The target is the ArnR1-like winged helix-turn-helix domain-containing protein from Thermoplasma.

Target sequence: MESLMGIGPTRKNRDRGDLVFSILKELYISDGQIGITRLIYKVNTNYVIAKDILEMLSGSGLIENQAKNERNGFKVTEKGLRFIEAYERINSILGFKRI

Starting minibinder sequence: DEEEERRLAELIRNFFSKAFEFIQMAKSGKLSKEELKEEAKELFEEFEPVFDELEKQHNPEFQEEYEVLYFFFFKVKDIVKKLQ

The predicted pose of the binder on its target:
């Protein structure tokens, strides 16, 4: 069973799917307006890891730059939202707390 | 059936964990092409029988989860194809 976010399992042993989900969820909640420093703090990770995951999410089509609104930020795509919903349902079935 | 539903959820979650680890390793440049091929081979050998079983189960309540799962499975396959 996963602990609460923040200081659950050590960052070195954190499930990668949970970390990816946490980053993607924070981007969704903020409508892409969260800065990387705040994101790192909220998901309890570091810059190198967060940057790599953001690049992976962008390359996989789960987030995109928000060029339409002339702001630098990452907006969650429809595919990204579908992943969030699937991951939340899977965790709910398994009895894990929301992250 | 709740027990089967939980089993399917565990399989899908485990796949996401390993697939994201693989995709990040491939992107990081820290592993050689041969190391990445070996990691991908292990991933495919573990999960191809699982995908066959998921198709036989045809649980309509998991349809969106299957679509997301297949999307990442093909993402991994695409990465491996480009290593060749």
């Amino acid at each position: 069973m996963e602990s609460l976010m923040g200081i659950g399992p050590t960052r070195k042993n954190r499930d990668r799917g949970d970390l990816v989900f946490s980053i993607l969820k924070e981007l969704y909640i903020s409508d892409g307006q969260i800065g990387i420093t705040r994101l790192i703090y909220k998901v309890n990770t570091n810059y190198v890891i967060a940057k790599d995951i953001l690049e992976m999410l962008s390359g996989s089509g789960l987030i995109e730059n928000q060029a339409k609104n002339e702001r630098n930020g990452f907006k969650v795509t429809e595919k990204g939202l579908r992943f969030i919903e699937a991951y939340e349902r899977i965790n709910s079935i398994l009895g894990f707390k929301r992250i | 059936d709740e027990e089967e539903e939980r089993r399917l959820a565990e399989l899908i979650r485990n796949f996401f964990s390993k697939a994201f680890e693989f995709i990040q390793m491939a992107k990081s440049g820290k592993l050689s092409k041969e190391e990445l091929k070996e990691e991908a081979k292990e991933l495919f050998e573990e999960f191809e029988p699982v995908f066959d079983e998921l198709e036989k189960q045809h649980n309509p309540e998991f349809q969106e989860e299957y679509e997301v799962l297949y999307f990442f499975f093909f993402k991994v396959k695409d990465i491996v194809k480009k290593l060749q």

All structures and changes in binding described here are computed predictions, not measurements.

## Variant 1

With I23M and F71Y, the design is predicted to bind more tightly. In the binder's first helix, M23 rests against target M56 as isoleucine does. In its third helix, Y71 stays against target K79 and also reaches S60, hydrogen bonding to its backbone. The added hydroxyl is a plausible source of the gain, although the changes are not tested separately. Both enter the baseline, the design on which further changes are made.

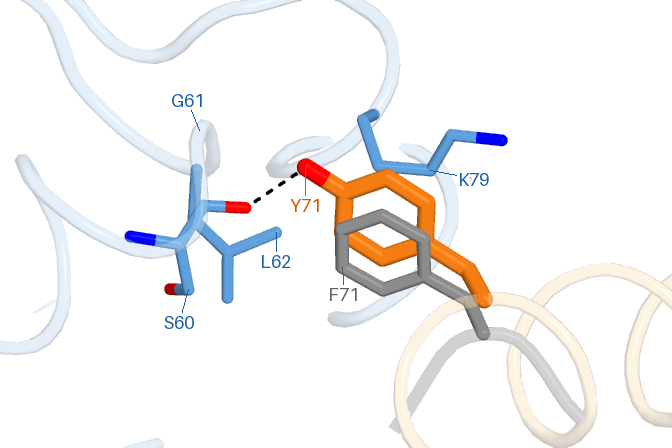
F71Y, with the old side chain in gray, the new one in orange, and target S60, G61, L62 and K79 in blue. Each close-up shows one of several predicted models, with close polar atoms joined by dashes; a bond that most other predictions lack is treated as absent in the text.

## Variant 2

F16L and E65K give a design predicted to bind far more weakly than the baseline. It cannot be placed reliably on the target, so only the old contacts offer clues. Binder F16 lies against target F83, Y87 and I90, while binder E65 forms a salt bridge with target R89. Leucine may cover that hydrophobic patch less well, and lysine may repel the arginine.

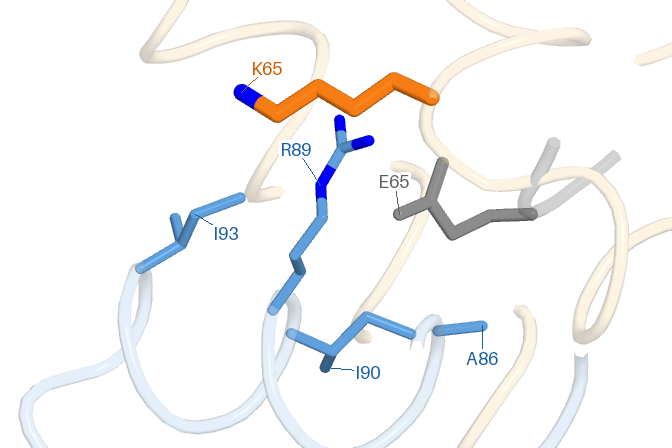
E65K, overlaid on the baseline pose, near target A86, R89, I90 and I93.

## Variant 3

Combining R6K with F20Y leads to much worse predicted binding, with no dependable model of the complex. In the baseline, binder R6 hydrogen bonds to the backbone of target I93 and L94, and binder F20 sits among target G17, V20, M56 and F83. A hydroxyl could be costly to bury in that nonpolar site, though losing the arginine may also matter.

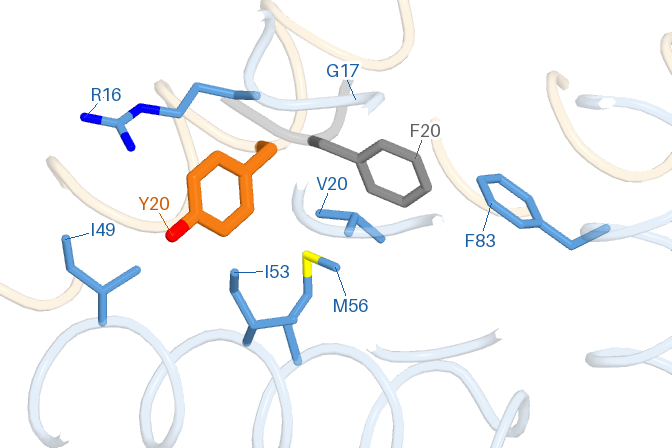
F20Y among target G17, V20, M56 and F83.

## Variant 4

A9K, paired with the reversal Y71F, is predicted to bind far worse, and its position on the target is uncertain. Removing the hydroxyl forfeits the bond to target S60, but the starting design forms an interface without it. Suspicion therefore falls on A9K, which puts a long, charged side chain where a methyl group meets target I93 and L94.

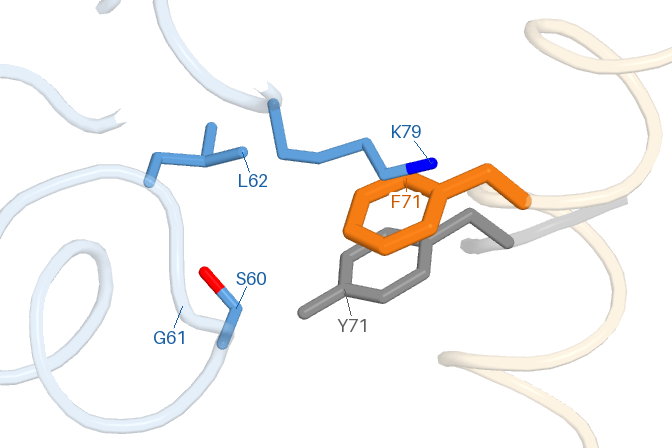
Y71F, superimposed on the baseline pose, beside target S60, G61, L62 and K79.

## Variant 5

The variant carrying E5Q and E65H is predicted to bind more weakly. Binder Q5 only grazes target I93, against which the glutamate packs. Binder H65 hydrogen bonds to the backbone of target A86 and touches R89 and I90, but lacks the salt bridge to R89. The hydrogen bond from binder E61 to that arginine also disappears, and the new contacts apparently fail to compensate.

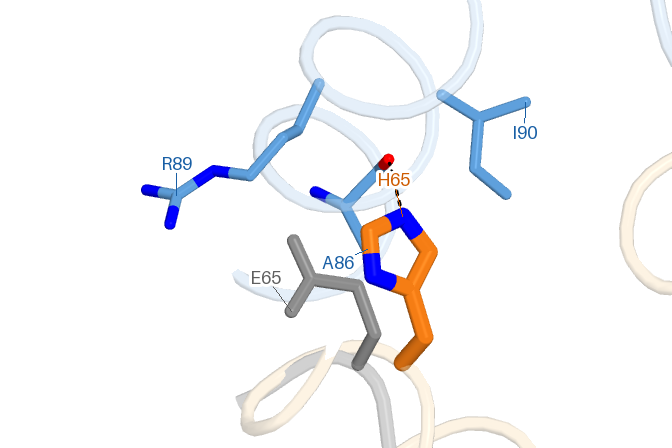
E65H with target A86, R89 and I90.

## Variant 6

When F16I accompanies E65K, predicted binding is far weaker. Binder I16 retains target F83 and Y87 but no longer reaches I90. Binder K65 brings a positive charge close to target R89, replacing an attraction with a likely repulsion. Both variants containing E65K fare badly, but both also remove the F16 ring, so the causes cannot be separated.

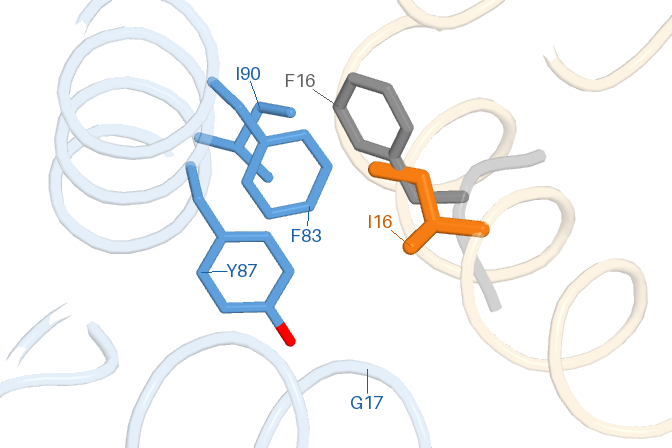
F16I facing target F83, Y87 and I90.

## Variant 7

V68A and K75E together are predicted to make binding much worse, and no convincing bound arrangement emerges. In the baseline, binder V68 fits against target R82 and F83, and binder K75 against target S60. Alanine may leave a gap beside the aromatic ring, while the effect of the charge reversal is unclear.

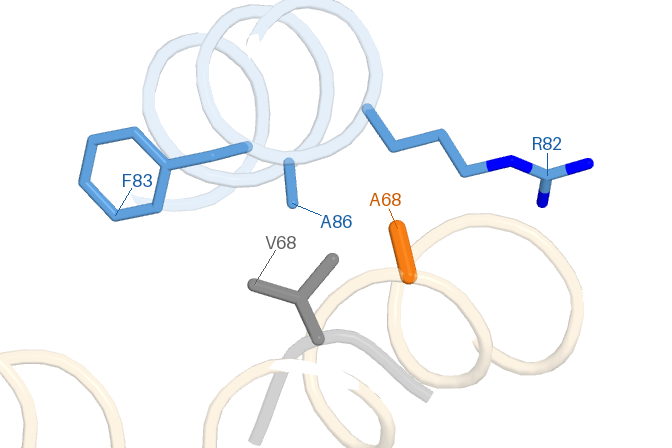
V68A next to target R82, F83 and A86.

## Variant 8

With R6F and Y71T, the design is predicted to bind about as well as the baseline, which is retained. Binder F6 trades the arginine's hydrogen bonds for packing against target L94. Binder T71 keeps target K79 but loses S60, while binder E5 gains a salt bridge to target R89. Either gains offset losses, or these hydrogen bonds contribute little.

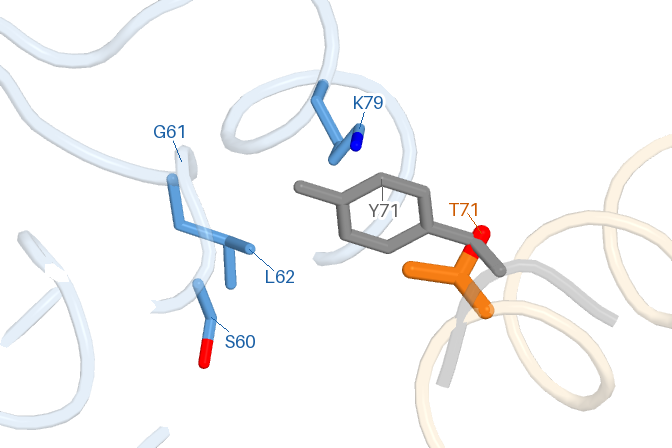
Y71T alongside target S60, G61, L62 and K79.

## Variant 9

A design bearing F20K and Q24N is predicted to bind far more weakly, with no trustworthy placement on the target. Lysine would bring a charge into the hydrophobic site formed by target V20, M56 and F83. Asparagine, being shorter than binder Q24, might also fall short of its hydrogen bond to target R16.

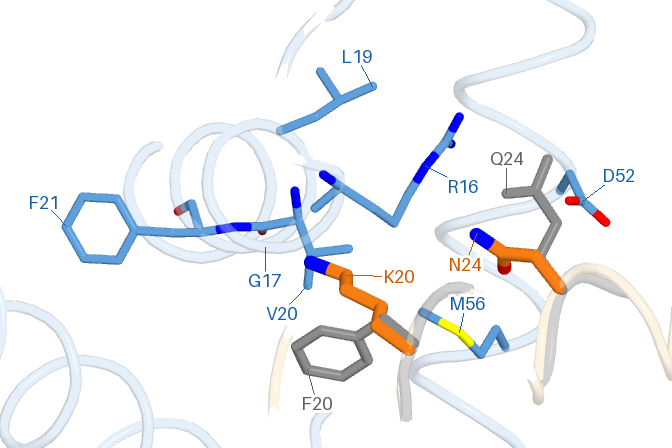
F20K and Q24N, laid over the baseline pose, near target R16, V20, D52 and M56.

## Variant 10

E5V and K75R leave predicted binding essentially unchanged, and neither is kept. Binder V5 makes only glancing contact with target I93. Binder R75 exchanges packing against target S60 for a hydrogen bond to the G59 backbone, and binder R13 gains a salt bridge to target D15. Additional polar contacts need not bring a net benefit, perhaps because they replace bonds to water.

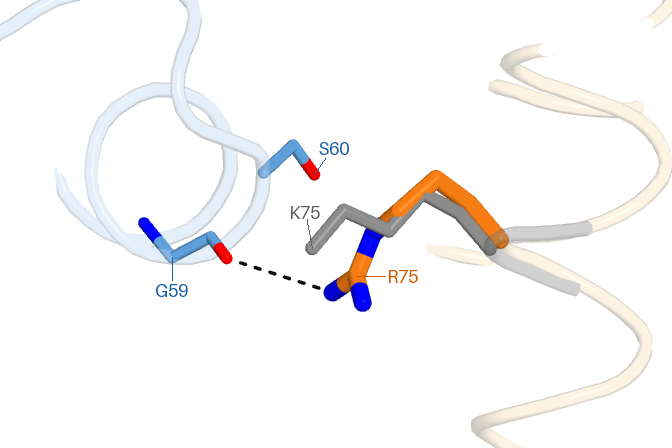
K75R beside target G59 and S60.

## Variant 11

Introducing V68I and Y71R yields a design predicted to bind far worse. Binder I68 still meets target F83 but loses R82. Binder R71 gives up the hydrogen bond to target S60 and sits close to the positively charged K79. Since threonine is tolerated here without that bond, charge repulsion or a poor fit of isoleucine is the likelier explanation.

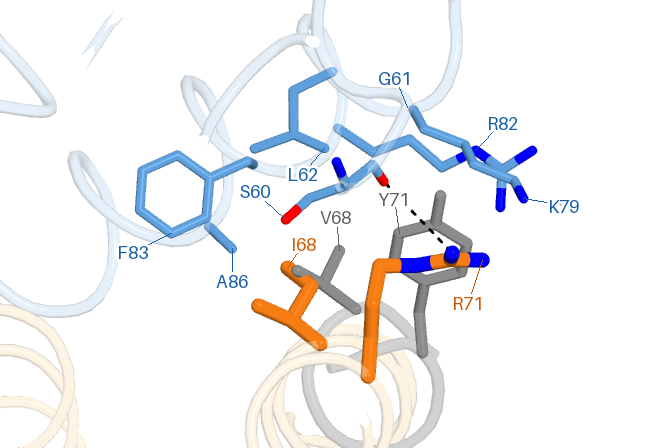
Y71R and V68I with target S60, K79, R82 and F83.

## Variant 12

The pairing of S17P with F20Y is predicted to bind much more weakly, and the complex cannot be modelled with confidence. Proline removes the hydroxyl through which binder S17 can bond to target D15, and tends to distort helices. F20Y now appears in two large losses, which fits a preference for a nonpolar residue without proving it.

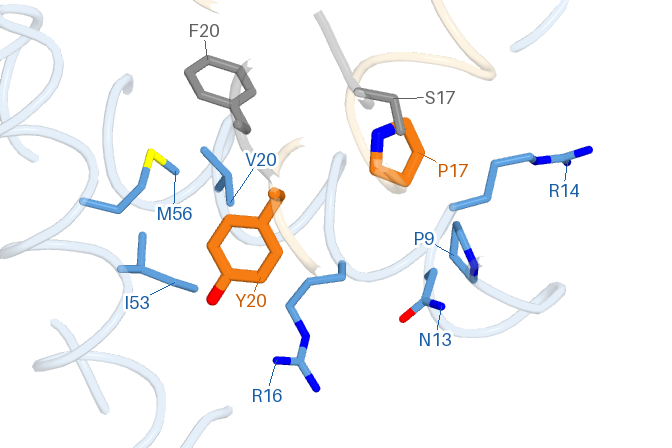
F20Y and S17P near target R14, R16, V20 and M56.

## Variant 13

R13A and E65R make predicted binding far worse, leaving the bound geometry unresolved. In the baseline, binder R13 forms a salt bridge with target D18, hydrogen bonds to N91 and lies along I90, L94 and F96. Alanine could replace little of this, and an arginine at binder position 65 would face the like charge of target R89.

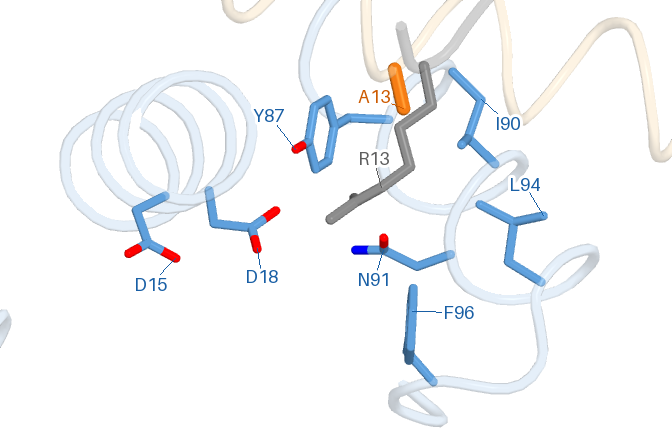
R13A surrounded by target D18, I90, N91, L94 and F96.

## Variant 14

After I12L and E61Q, the design is predicted to bind much as before, so the baseline stands. Binder L12 contacts target I90 just as isoleucine does. The hydrogen bond from binder position 61 to target R89 uses the binder's backbone, which probably explains why it survives the loss of the charge.

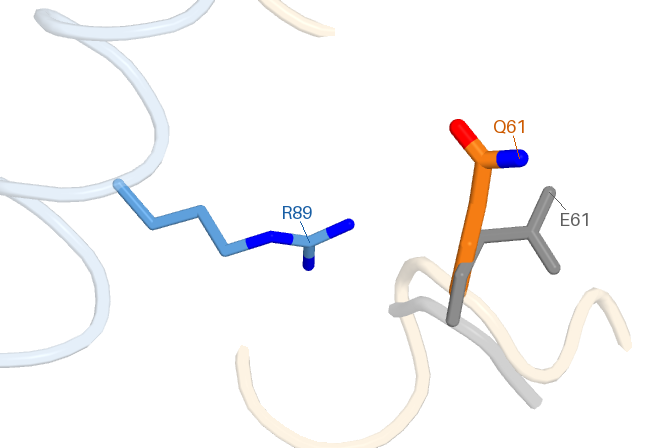
E61Q and target R89.

## Variant 15

I12V with K27E makes no appreciable difference to predicted binding and is not carried forward. Binder V12 still reaches target I90, suggesting that several aliphatic side chains serve there. Binder E27 loses the lysine's salt bridge to target E55 and scarcely contacts that residue, so this charge pair seems dispensable.

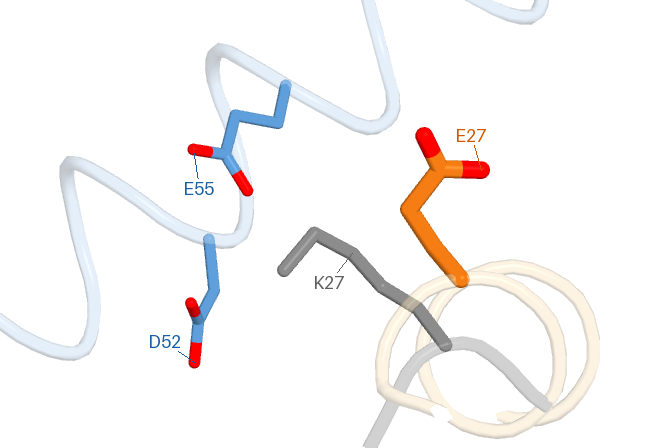
K27E near target D52 and E55.

## Variant 16

The design with S17D and E65W is predicted to bind far more weakly. Binder D17 loses the bond to target D15, instead touching R14 and bonding to the G17 backbone. Binder W65 spreads across target A86, R89, I90 and I93 but cannot form a salt bridge. Broader packing may be a poor substitute for that pairing, and an acid near target D15 may add a penalty.

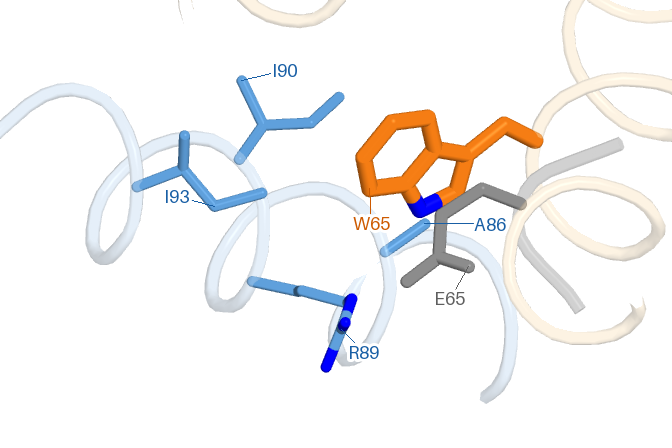
E65W against target A86, R89, I90 and I93.

## Variant 17

F20L and K30R produce a design predicted to bind better, and it becomes the baseline. Binder L20 loses target G17 but keeps V20, M56 and F83, while binder S17 gains a hydrogen bond to the backbone of target G17. In a binder loop, R30 forms a salt bridge with target D52, where lysine has no lasting contact. The smaller hydrophobic residue, the new charge pair or both may be responsible.

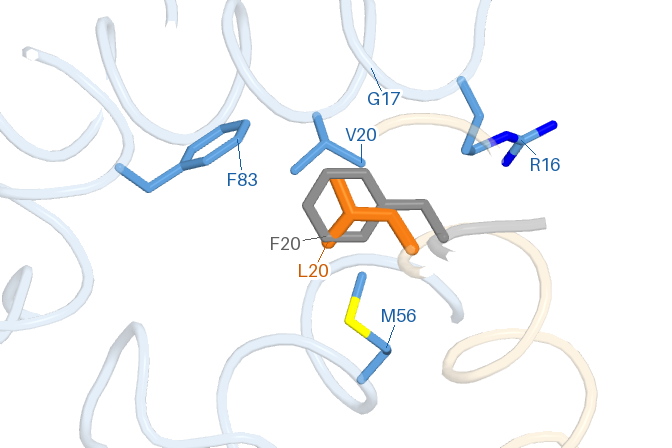
F20L among target G17, V20, M56 and F83.

## Variant 18

Adding R13K and K27Y gives tighter predicted binding, and both join the baseline. Binder K13 preserves the salt bridge to target D18, the hydrogen bond to N91 and the packing against I90 and L94, though it loses the polar links to D15 and Y87. Binder Y27 leaves target E55 to lie across M56, G59 and S60, bonding to the G59 backbone. The tyrosine's contacts may explain the gain, but its effect is not isolated.

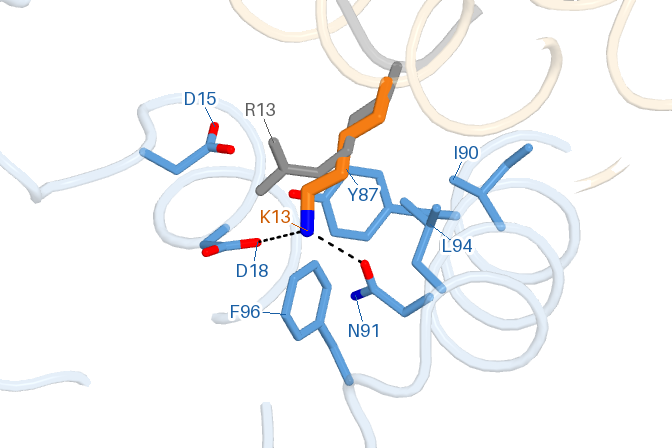
R13K with target D15, D18, Y87, I90, N91 and L94.

## Variant 19

With A9E and F62L, the design is predicted to bind far worse and has no well-defined placement. In the baseline, binder A9 and F62 both meet target I90 and I93, with the alanine also touching L94. Glutamate, like lysine earlier, is probably too large or too polar for this spot, although losing the aromatic ring may contribute.

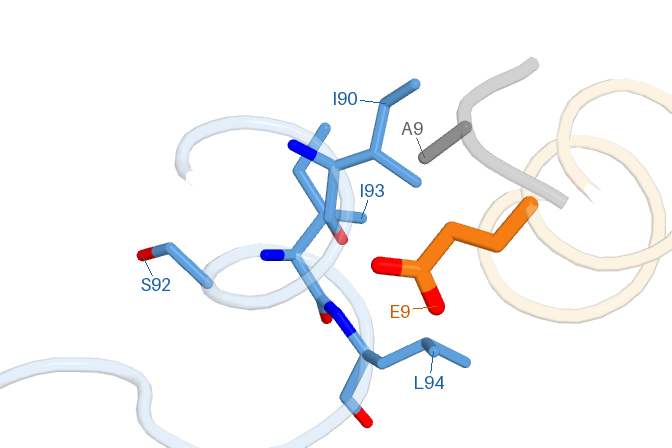
A9E beside target I90, S92, I93 and L94.

## What the predictions favor

The best design is variant 18, which carries R13K, F20L, I23M, K27Y, K30R and F71Y and is predicted to bind far more tightly than the starting design.

Final sequence: DEEEERRLAELIKNFFSKALEFMQMAYSGRLSKEELKEEAKELFEEFEPVFDELEKQHNPEFQEEYEVLYYFFFKVKDIVKKLQ

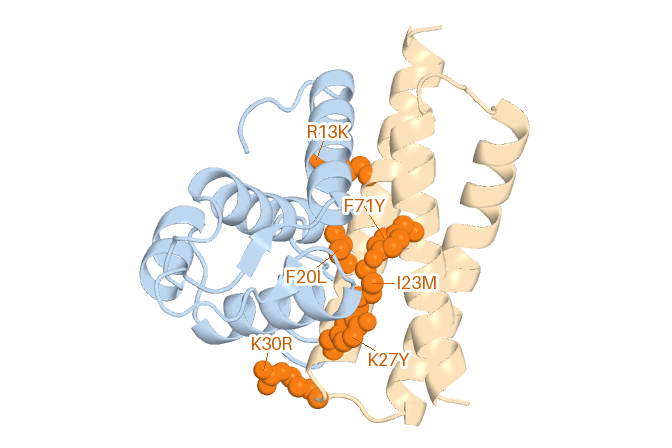
The final complex, with the target in pale blue, the binder in pale orange and side chains that differ from the start as orange spheres.

Because the changes come in pairs, preferences at single positions remain inferences. The predictions favor nonpolar coverage of the target surface running from V20 and M56 through F83 to I90, I93 and L94. On the binder, this means a small alanine at 9, an aliphatic residue at 12, phenylalanine at 16, leucine or phenylalanine at 20 and valine at 68, supported by F62 and F72.

Around this core, they favor complementary charges: binder lysine or arginine at 13 for target D18, glutamate at 65 for target R89, and possibly arginine at 30 for target D52. Binder tyrosines at 27 and 71 reach the backbone of target G59 and S60, and each accompanies a predicted gain.

Changes associated with weaker predicted binding include charged residues at binder position 9, tyrosine or lysine at 20, loss of the ring at 16, alanine at 13, proline or aspartate at 17, resizing V68, arginine facing target K79, and every replacement tried for binder E65.